Side-chain swaps in a minibinder against a Rickettsieae toxin

A tyrosine on a surface helix, lying between a hydrophobic patch and a lysine, marks the site on this target, the toxin of a toxin-antitoxin system from Rickettsieae. The binder is a 91-residue minibinder. All structures and binding changes here are computational predictions, not observations.

Target sequence: MVNSKPFISDCSITISWFFYDERDKYSDFTLDYCYKFRVIVPPLWKLEVTNVILIAEKRARIKSVEVIKIIDFLNSPPLNISNFNFSIHEIIQTARANNLTAYDTIYLLTAMHEGLPMATNDKALIKACHNNSMPLLYSELA

Starting binder: GLTAEDFQRVVDEALARGASRAELRDALVANMREHGVSEENAEELARLIDEQPETGFSKKGEDFMLFFLTLKFAHEKGIISEEEYERWAAR

A model of the two together, with the target as the first chain:
């Protein structure tokens, strides 16, 4: 049996798969990767993605049928929710050490405890991953 | 038997040539027929793809959703084995 090699994703990467005005080469690469490997997100992600979808619908950037399609995809393989929880103290200490918001810190901690690479375009998260020797899901674009 | 990689190859080839949804549907159905899938199942897949709503999603995202739809259909109809589906889902 071949072992899985999933990645941890932040909310913006997952959203970029559907909103073509937020696509870039990196987000396209992460979607291509999902044909073969799972994406794992922290429980916080559910709230963040829900908020983005509700705002987009209120602003008439998507229709109700599109909301249903996005929800169906995001509730299915390849996307999974991480089971790790973190204490307030661990979140504060990690946020301070890495100059991150609490929300970004949850993504970093999830990647650390899952032992998996992170996919993100957020500069603060990228810097934090480097400082902690955490791998980033790397595109081999020239 | 048919694998998830067979469907991915069809999607990749269709995307490379700029295929429409209808052209991708035809390619996916043709791939099933080439692997001995019944005409009833092939026609049901075609109808299921045609029934998908029009969206403003990116082409790449739309194609992935159709790939996923096809894989689920193949699993539900026994066209791909439970073992093959679980192999893909666990990756």
């Amino acid at each position: 049996m071949v072992n899985s090699k999933p990645f941890i994703s932040d909310c913006s990467i997952t959203i970029s798969w559907f909103f073509y005005d937020e696509r870039d080469k990196y987000s396209d690469f992460t979607l291509d990767y999902c044909y073969k490997f799972r994406v794992i997100v922290p429980p916080l992600w559910k709230l963040e993605v829900t908020n983005v979808i509700l705002i987009a619908e209120k602003r008439a950037r998507i229709k109700s049928v599109e909301v249903i399609k996005i929800i169906d995809f995001l509730n299915s393989p390849p996307l999974n929710i991480s089971n790790f929880n973190f204490s307030i103290h661990e979140i504060i200490q990690t946020a301070r050490a890495n100059n991150l918001t609490a929300y970004d810190t949850i993504y970093l901690l999830t990647a650390m405890h899952e032992g998996l690479p992170m996919a993100t375009n957020d500069k603060a998260l990228i810097k934090a991953c480097h400082n902690n020797s955490m791998p980033l899901l790397y595109s081999e674009l020239a | 038997g048919l694998t998830a990689e067979d469907f991915q190859r069809v999607v990749d080839e269709a995307l490379a040539r700029g295929a429409s949804r209808a052209e991708l549907r035809d390619a996916l159905v043709a791939n099933m027929r080439e692997h001995g899938v019944s005409e009833e199942n092939a026609e049901e897949l075609a109808r299921l793809i045609d029934e998908q709503p029009e969206t403003g999603f990116s082409k790449k995202g739309e194609d992935f959703m159709l790939f996923f739809l096809t894989l689920k259909f193949a699993h539900e109809k026994g066209i791909i084995s439970e073992e093959e589906y679980e192999r893909w889902a666990a990756r």

That tyrosine, the target's Tyr35, meets binder helices 1, 4 and 5. Helix 4 also lies across the target's Phe18, Leu31 and Phe73, while the loop before it follows target Glu66, Lys69 and Ile70. The binder's C-terminus reaches target Lys36, Phe37 and Arg38. Each variant is made from the best design so far and compared with it, and swaps carry forward only where stated.

Variant 1. The binder carrying Phe57Tyr and Gly61Leu is predicted to outperform the starting design. In helix 4, Gly61 only grazes the target, whereas leucine rests against target Phe18, Leu31 and Phe73, plausibly filling a hydrophobic gap. In the loop, Tyr57 keeps target Phe18 and Ile70, leaves Lys69 and hydrogen-bonds to the Glu66 backbone. Neither swap can be credited alone, and both carry forward.

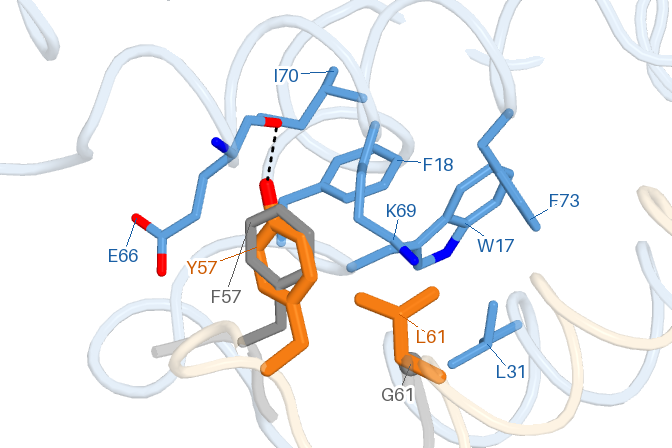
Phe57Tyr and Gly61Leu, with old side chains gray, new ones orange, and target residues including Phe18, Leu31, Glu66 and Phe73 blue. Here and below, any dashes link polar atoms that lie close in one sampled model; the text follows the consensus of the predictions, so the two can differ.

Variant 2. Predicted binding after Phe68Leu is worse than that of the best design so far. From helix 4, Phe68 spans the target's Tyr35, Phe73, Ser76, Pro77 and Pro78, while leucine reaches only Phe73. Binder salt bridges to target Asp28 and Lys69 also disappear. In this background, the smaller side chain seems to give up useful coverage.

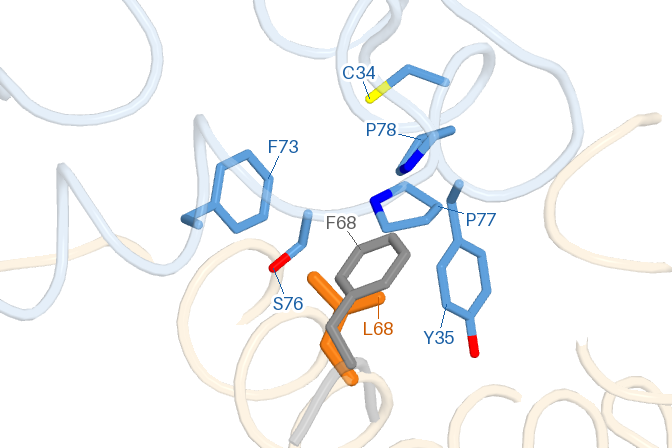
Phe68Leu beside target Tyr35, Phe73, Ser76, Pro77 and Pro78.

Variant 3. Carrying Ser58Pro and Phe64Trp, the design is expected to be a far weaker binder than the best design so far. Proline still touches target Arg23 but lacks the loop serine's hydrogen bond to it. In helix 4, Trp64 keeps target Leu31 and Tyr35 and extends to Asp32, while binder Lys60 loses its salt bridge to target Asp28. A stiffened loop or an oversized ring could each be responsible.

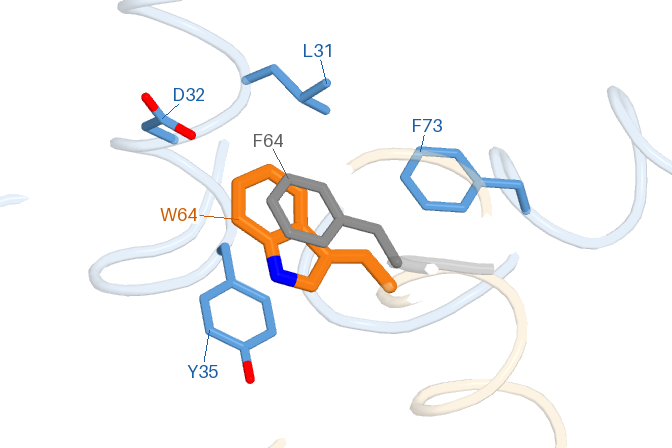
Phe64Trp beside target Leu31, Asp32, Tyr35 and Phe73.

Variant 4. Under Asp12Glu, Asn31Leu and Phe68Leu, the modelled interface becomes stronger. In helix 1, Glu12 gives up the aspartate's hydrogen bond to target Tyr35. Binder position 31, in helix 2, has no lasting target contact before or after. Leu68 covers only target Phe73 and Pro78, less than the ring it replaces. Since Phe68Leu alone is unfavorable, its companions apparently matter, but the contacts do not explain how. All three swaps carry forward.

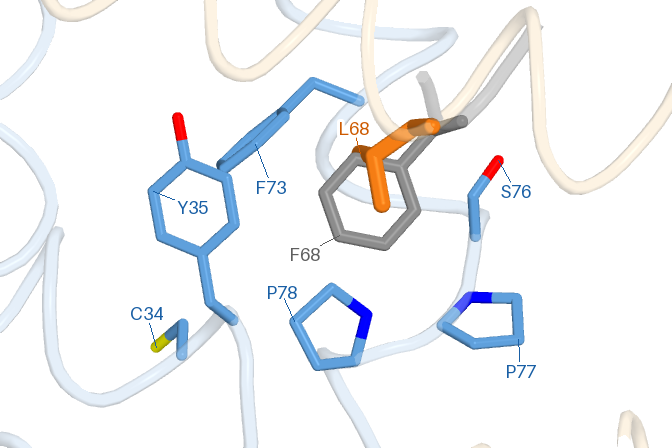
Phe68Leu with target Cys34, Tyr35, Phe73 and Pro78.

Variant 5. If the binder takes on Tyr57Phe, its engagement with the target is predicted to improve. Restoring phenylalanine removes the hydrogen bond to the target's Glu66 backbone and the contact with its Phe18. The ring now lies against target Glu66, Lys69 and Ile70, and binder Thr55 also reaches that lysine. The hydrocarbon stems of these charged residues may suit a plain ring better. The swap carries forward.

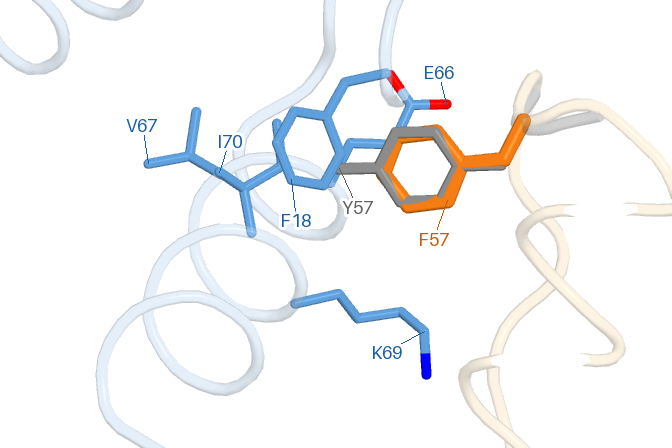
Tyr57Phe among target Phe18, Glu66, Lys69 and Ile70.

Variant 6. The binder carrying Thr55Glu and Arg91Tyr falls far short of the best design so far in computed binding. In the loop, Glu55 forms a salt bridge with target Lys69 but leaves Glu66, whose like charge may repel it. Terminal Tyr91 only brushes the target, where arginine lies along target Lys36 and Phe37. Binder Ala90 also loses its backbone hydrogen bond to target Arg38. Either swap could carry the cost.

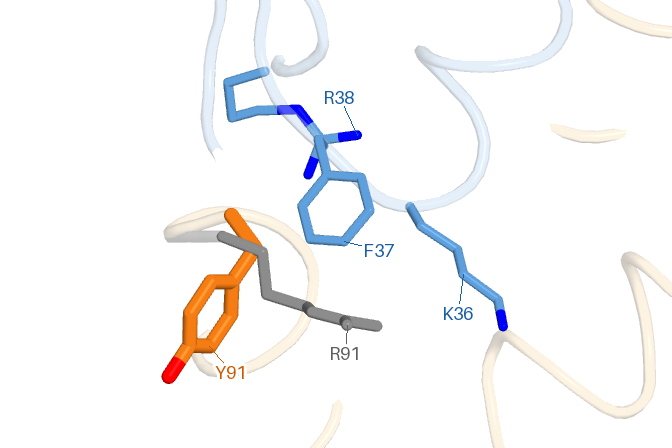
Arg91Tyr near target Lys36, Phe37 and Arg38.

Variant 7. Modelled binding after Phe64Ala and Leu68Tyr is worse than that of the best design so far. Phe64 fits against the target's Leu31, Cys34, Tyr35, Phe73 and Pro78, whereas alanine offers only a backbone hydrogen bond to Tyr35. Tyr68 retains target Phe73 and Pro78, adds Ser76 and hydrogen-bonds to the Cys34 backbone. These gains probably fail to replace the lost hydrophobic packing.

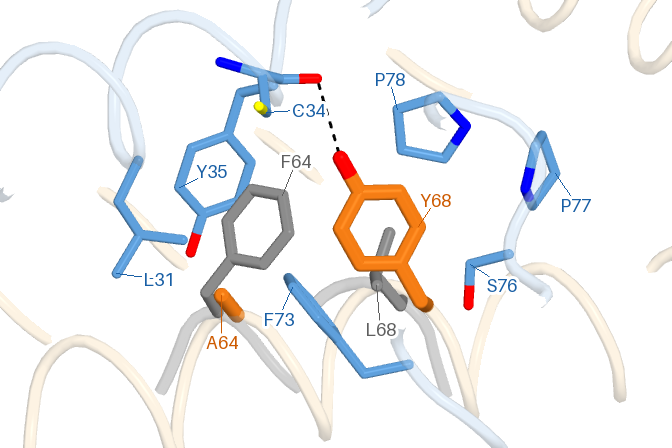
Phe64Ala and Leu68Tyr against target Leu31, Cys34, Tyr35, Phe73 and Pro78.

Variant 8. Carrying Leu61Val, Ala89Lys and Arg91Phe, the binder is predicted to be weaker than the best design so far. The shorter Val61 keeps target Phe18 and gains Trp17, but loses Leu31 and Phe73. In helix 5, Lys89 touches target Pro77 as alanine does. Phe91 holds target Phe37 but not Lys36, and the hydrogen bond from binder Ala90 to target Arg38 goes. Shorter reach at 61 and a shifted terminus are both plausible causes.

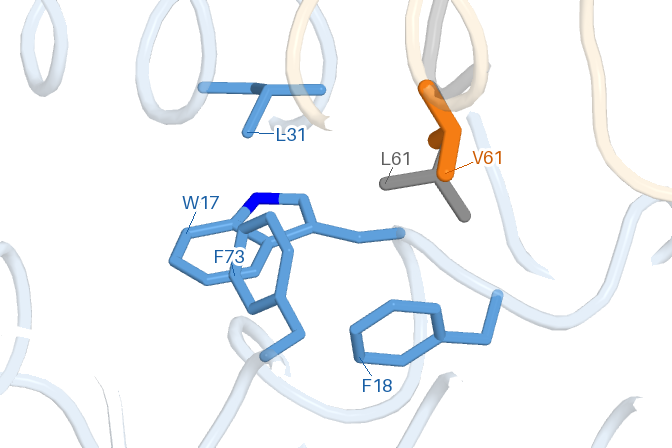
Leu61Val facing target Trp17, Phe18, Leu31 and Phe73.

Variant 9. Under Leu61Val, Phe67Ile and Arg91Phe, the interface is expected to become much weaker. Val61 retains only target Phe18, and Phe91 hardly meets target Lys36 or Phe37. In helix 4, Ile67 still touches target Tyr35, though without an aromatic face, and binder Gln8 loses target Tyr35 and Lys36. Valine and isoleucine also favor helices less than leucine does, which may add to the cost.

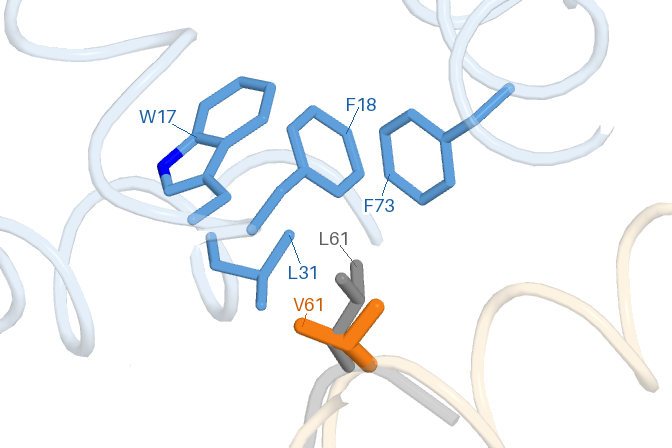
Leu61Val with target Trp17, Phe18, Leu31 and Phe73.

Variant 10. If the binder takes on Trp88Phe, its predicted engagement is impaired. In helix 5, Trp88 rests on target Pro77 and hydrogen-bonds to the Tyr35 backbone. Phenylalanine touches target Pro77 and Pro78 but has no ring NH to donate, and binder Arg91 slips off target Phe37. The indole's pairing of bulk with a hydrogen-bond donor appears to matter.

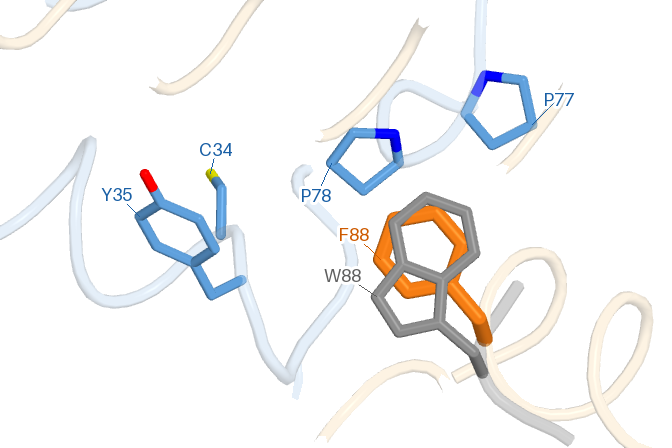
Trp88Phe beside target Cys34, Tyr35, Pro77 and Pro78.

Variant 11. The binder carrying Pro53Tyr and Phe57Arg is predicted to underperform the best design so far by a wide margin. Before the swaps, Pro53 lies against target Val65 and Lys69, and Phe57 against target Glu66, Lys69 and Ile70. The variant cannot be placed reliably on the target, so its new contacts are unknown. Losing proline's rigidity and adding charge near the target lysine are only possible explanations.

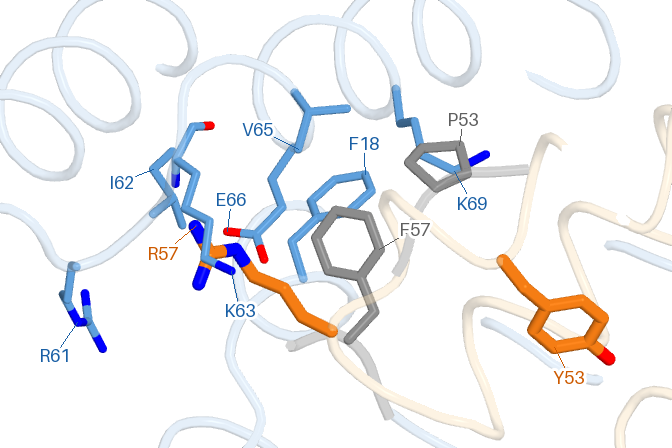
Pro53Tyr and Phe57Arg, laid onto the earlier design's pose, near target Val65, Glu66 and Lys69.

Variant 12. Computed binding after Gln8Trp is worse than that of the best design so far. From helix 1, glutamine contacts target Tyr35 and Lys36, while tryptophan keeps only Tyr35. Binder Val11 also loses that tyrosine, and binder Phe64 loses target Pro78, suggesting that the bulky ring disturbs nearby packing.

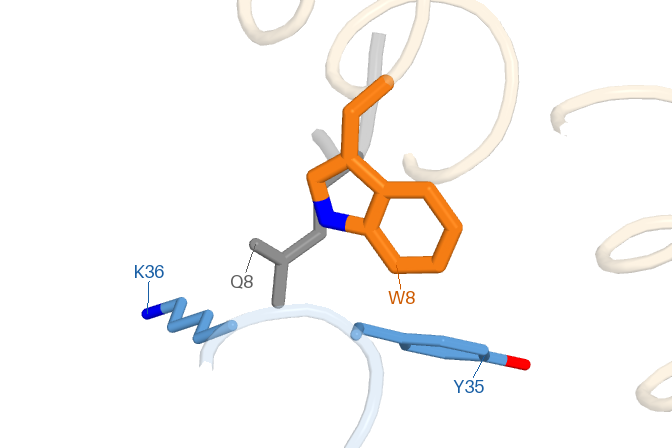
Gln8Trp next to target Tyr35 and Lys36.

Variant 13. Carrying Met65Thr and Phe67Ala, the design is expected to bind far more weakly than the best design so far. In helix 4, Met65 reaches target Phe18, Lys69 and Phe73, and Phe67 leans on target Tyr35. Their short replacements scarcely reach the target, and binder Trp88 loses its hydrogen bond to the tyrosine's backbone. New salt bridges to target Lys36 and Asp28 apparently cannot offset the combined loss.

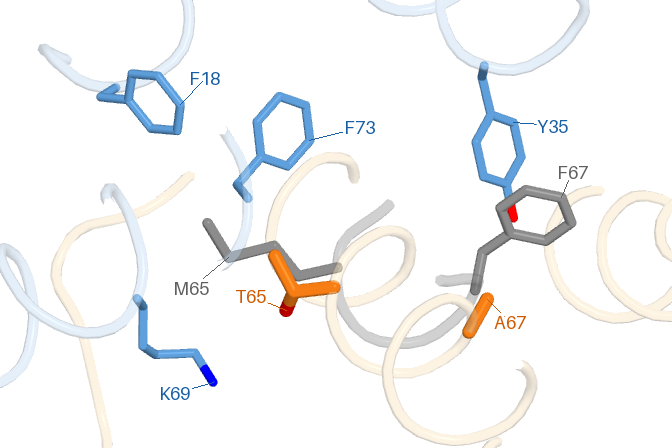
Met65Thr and Phe67Ala with target Phe18, Tyr35, Lys69 and Phe73.

Variant 14. Under Phe67Met and Leu68Phe, the modelled interface becomes much weaker. Both positions keep their partners: target Tyr35 for 67, and target Phe73 and Pro78 for 68. Some contacts shift elsewhere, with binder Phe57 leaving target Lys69, but they do not explain so large a drop. Losing the aromatic pairing with the target tyrosine may contribute.

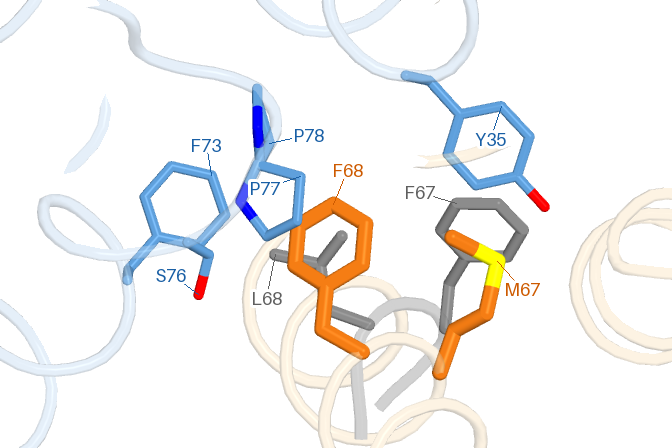
Phe67Met and Leu68Phe against target Tyr35, Phe73 and Pro78.

Variant 15. If the binder takes on Ala90Glu, its engagement is predicted to stay about the same. This helix 5 position hydrogen-bonds to target Arg38 through its backbone with either side chain, which probably explains the tolerance. No salt bridge to that arginine appears, and the best design so far keeps alanine.

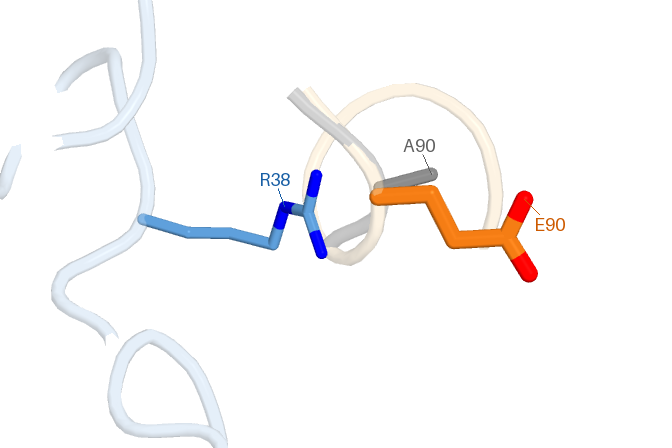
Ala90Glu beside target Arg38.

Variant 16. The binder carrying Phe57Asp lags far behind the best design so far in predicted binding. Aspartate trades the ring's packing against target Glu66, Lys69 and Ile70 for a salt bridge with Lys69, and binder Gln52 loses its hydrogen bond to that lysine. Despite the surrounding charges, this spot seems to need a broad nonpolar surface.

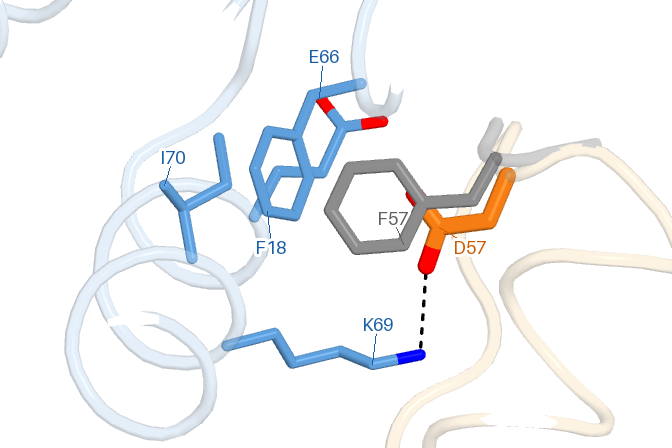
Phe57Asp among target Phe18, Glu66, Lys69 and Ile70.

Variant 17. Expected binding after Phe57Arg and Leu68Val is far worse than that of the best design so far. Arg57 leaves target Lys69 and Ile70, instead touching Phe18, forming a salt bridge with Glu66 and hydrogen-bonding to the target backbone at Phe18 and Arg61. Val68 only skims target Phe73 and Pro78, which leucine contacts. Polar gains again seem a poor exchange for packing, though the two swaps cannot be separated.

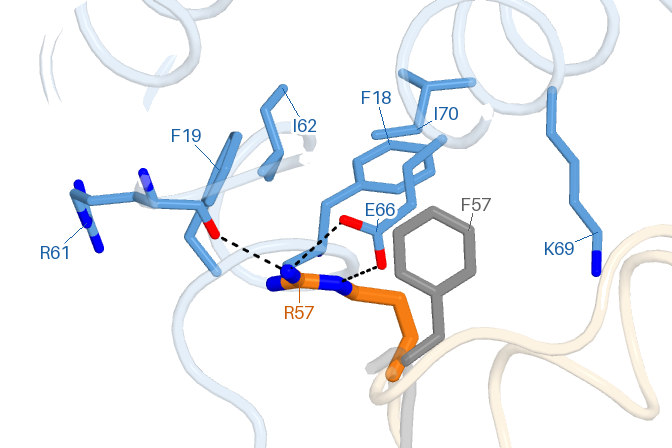
Phe57Arg with target Phe18, Arg61, Glu66, Lys69 and Ile70.

The best design overall is variant 5, which has a confidently modelled interface and is predicted to bind far better than the start. It carries Asp12Glu, Asn31Leu, Gly61Leu and Phe68Leu, with Phe57 restored.

Final binder: GLTAEDFQRVVEEALARGASRAELRDALVALMREHGVSEENAEELARLIDEQPETGFSKKLEDFMLFLLTLKFAHEKGIISEEEYERWAAR

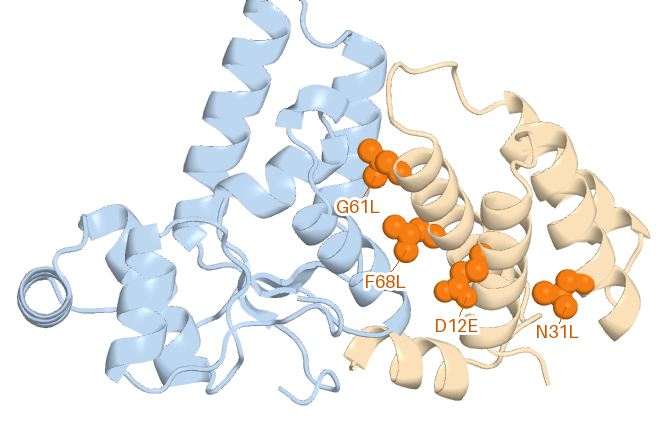
The whole final complex, with the target pale blue, the binder pale orange and side chains that differ from the start as orange spheres.

For this target, the predictions favor a broad hydrophobic face on binder helix 4. Leu61 and Met65 cover the target's Phe18 and Phe73, while binder Phe64 and Phe67 meet target Tyr35, though the evidence for these positions comes from combined swaps. Position 68 depends on its background, with leucine favored alongside Asp12Glu and Asn31Leu but not without them.

Single swaps give the clearest preferences: phenylalanine at 57 against target Glu66, Lys69 and Ile70, tryptophan at 88 to hydrogen-bond with the target's Tyr35 backbone, and glutamine over tryptophan at 8. At the binder's C-terminus, position 90 tolerates glutamate, while every variant with an aromatic replacement for Arg91 fares worse, always in company with other swaps. The predictions disfavor charge at 57, trimming the final design's hydrophobic side chains on helix 4, and giving up nonpolar packing to gain salt bridges or hydrogen bonds.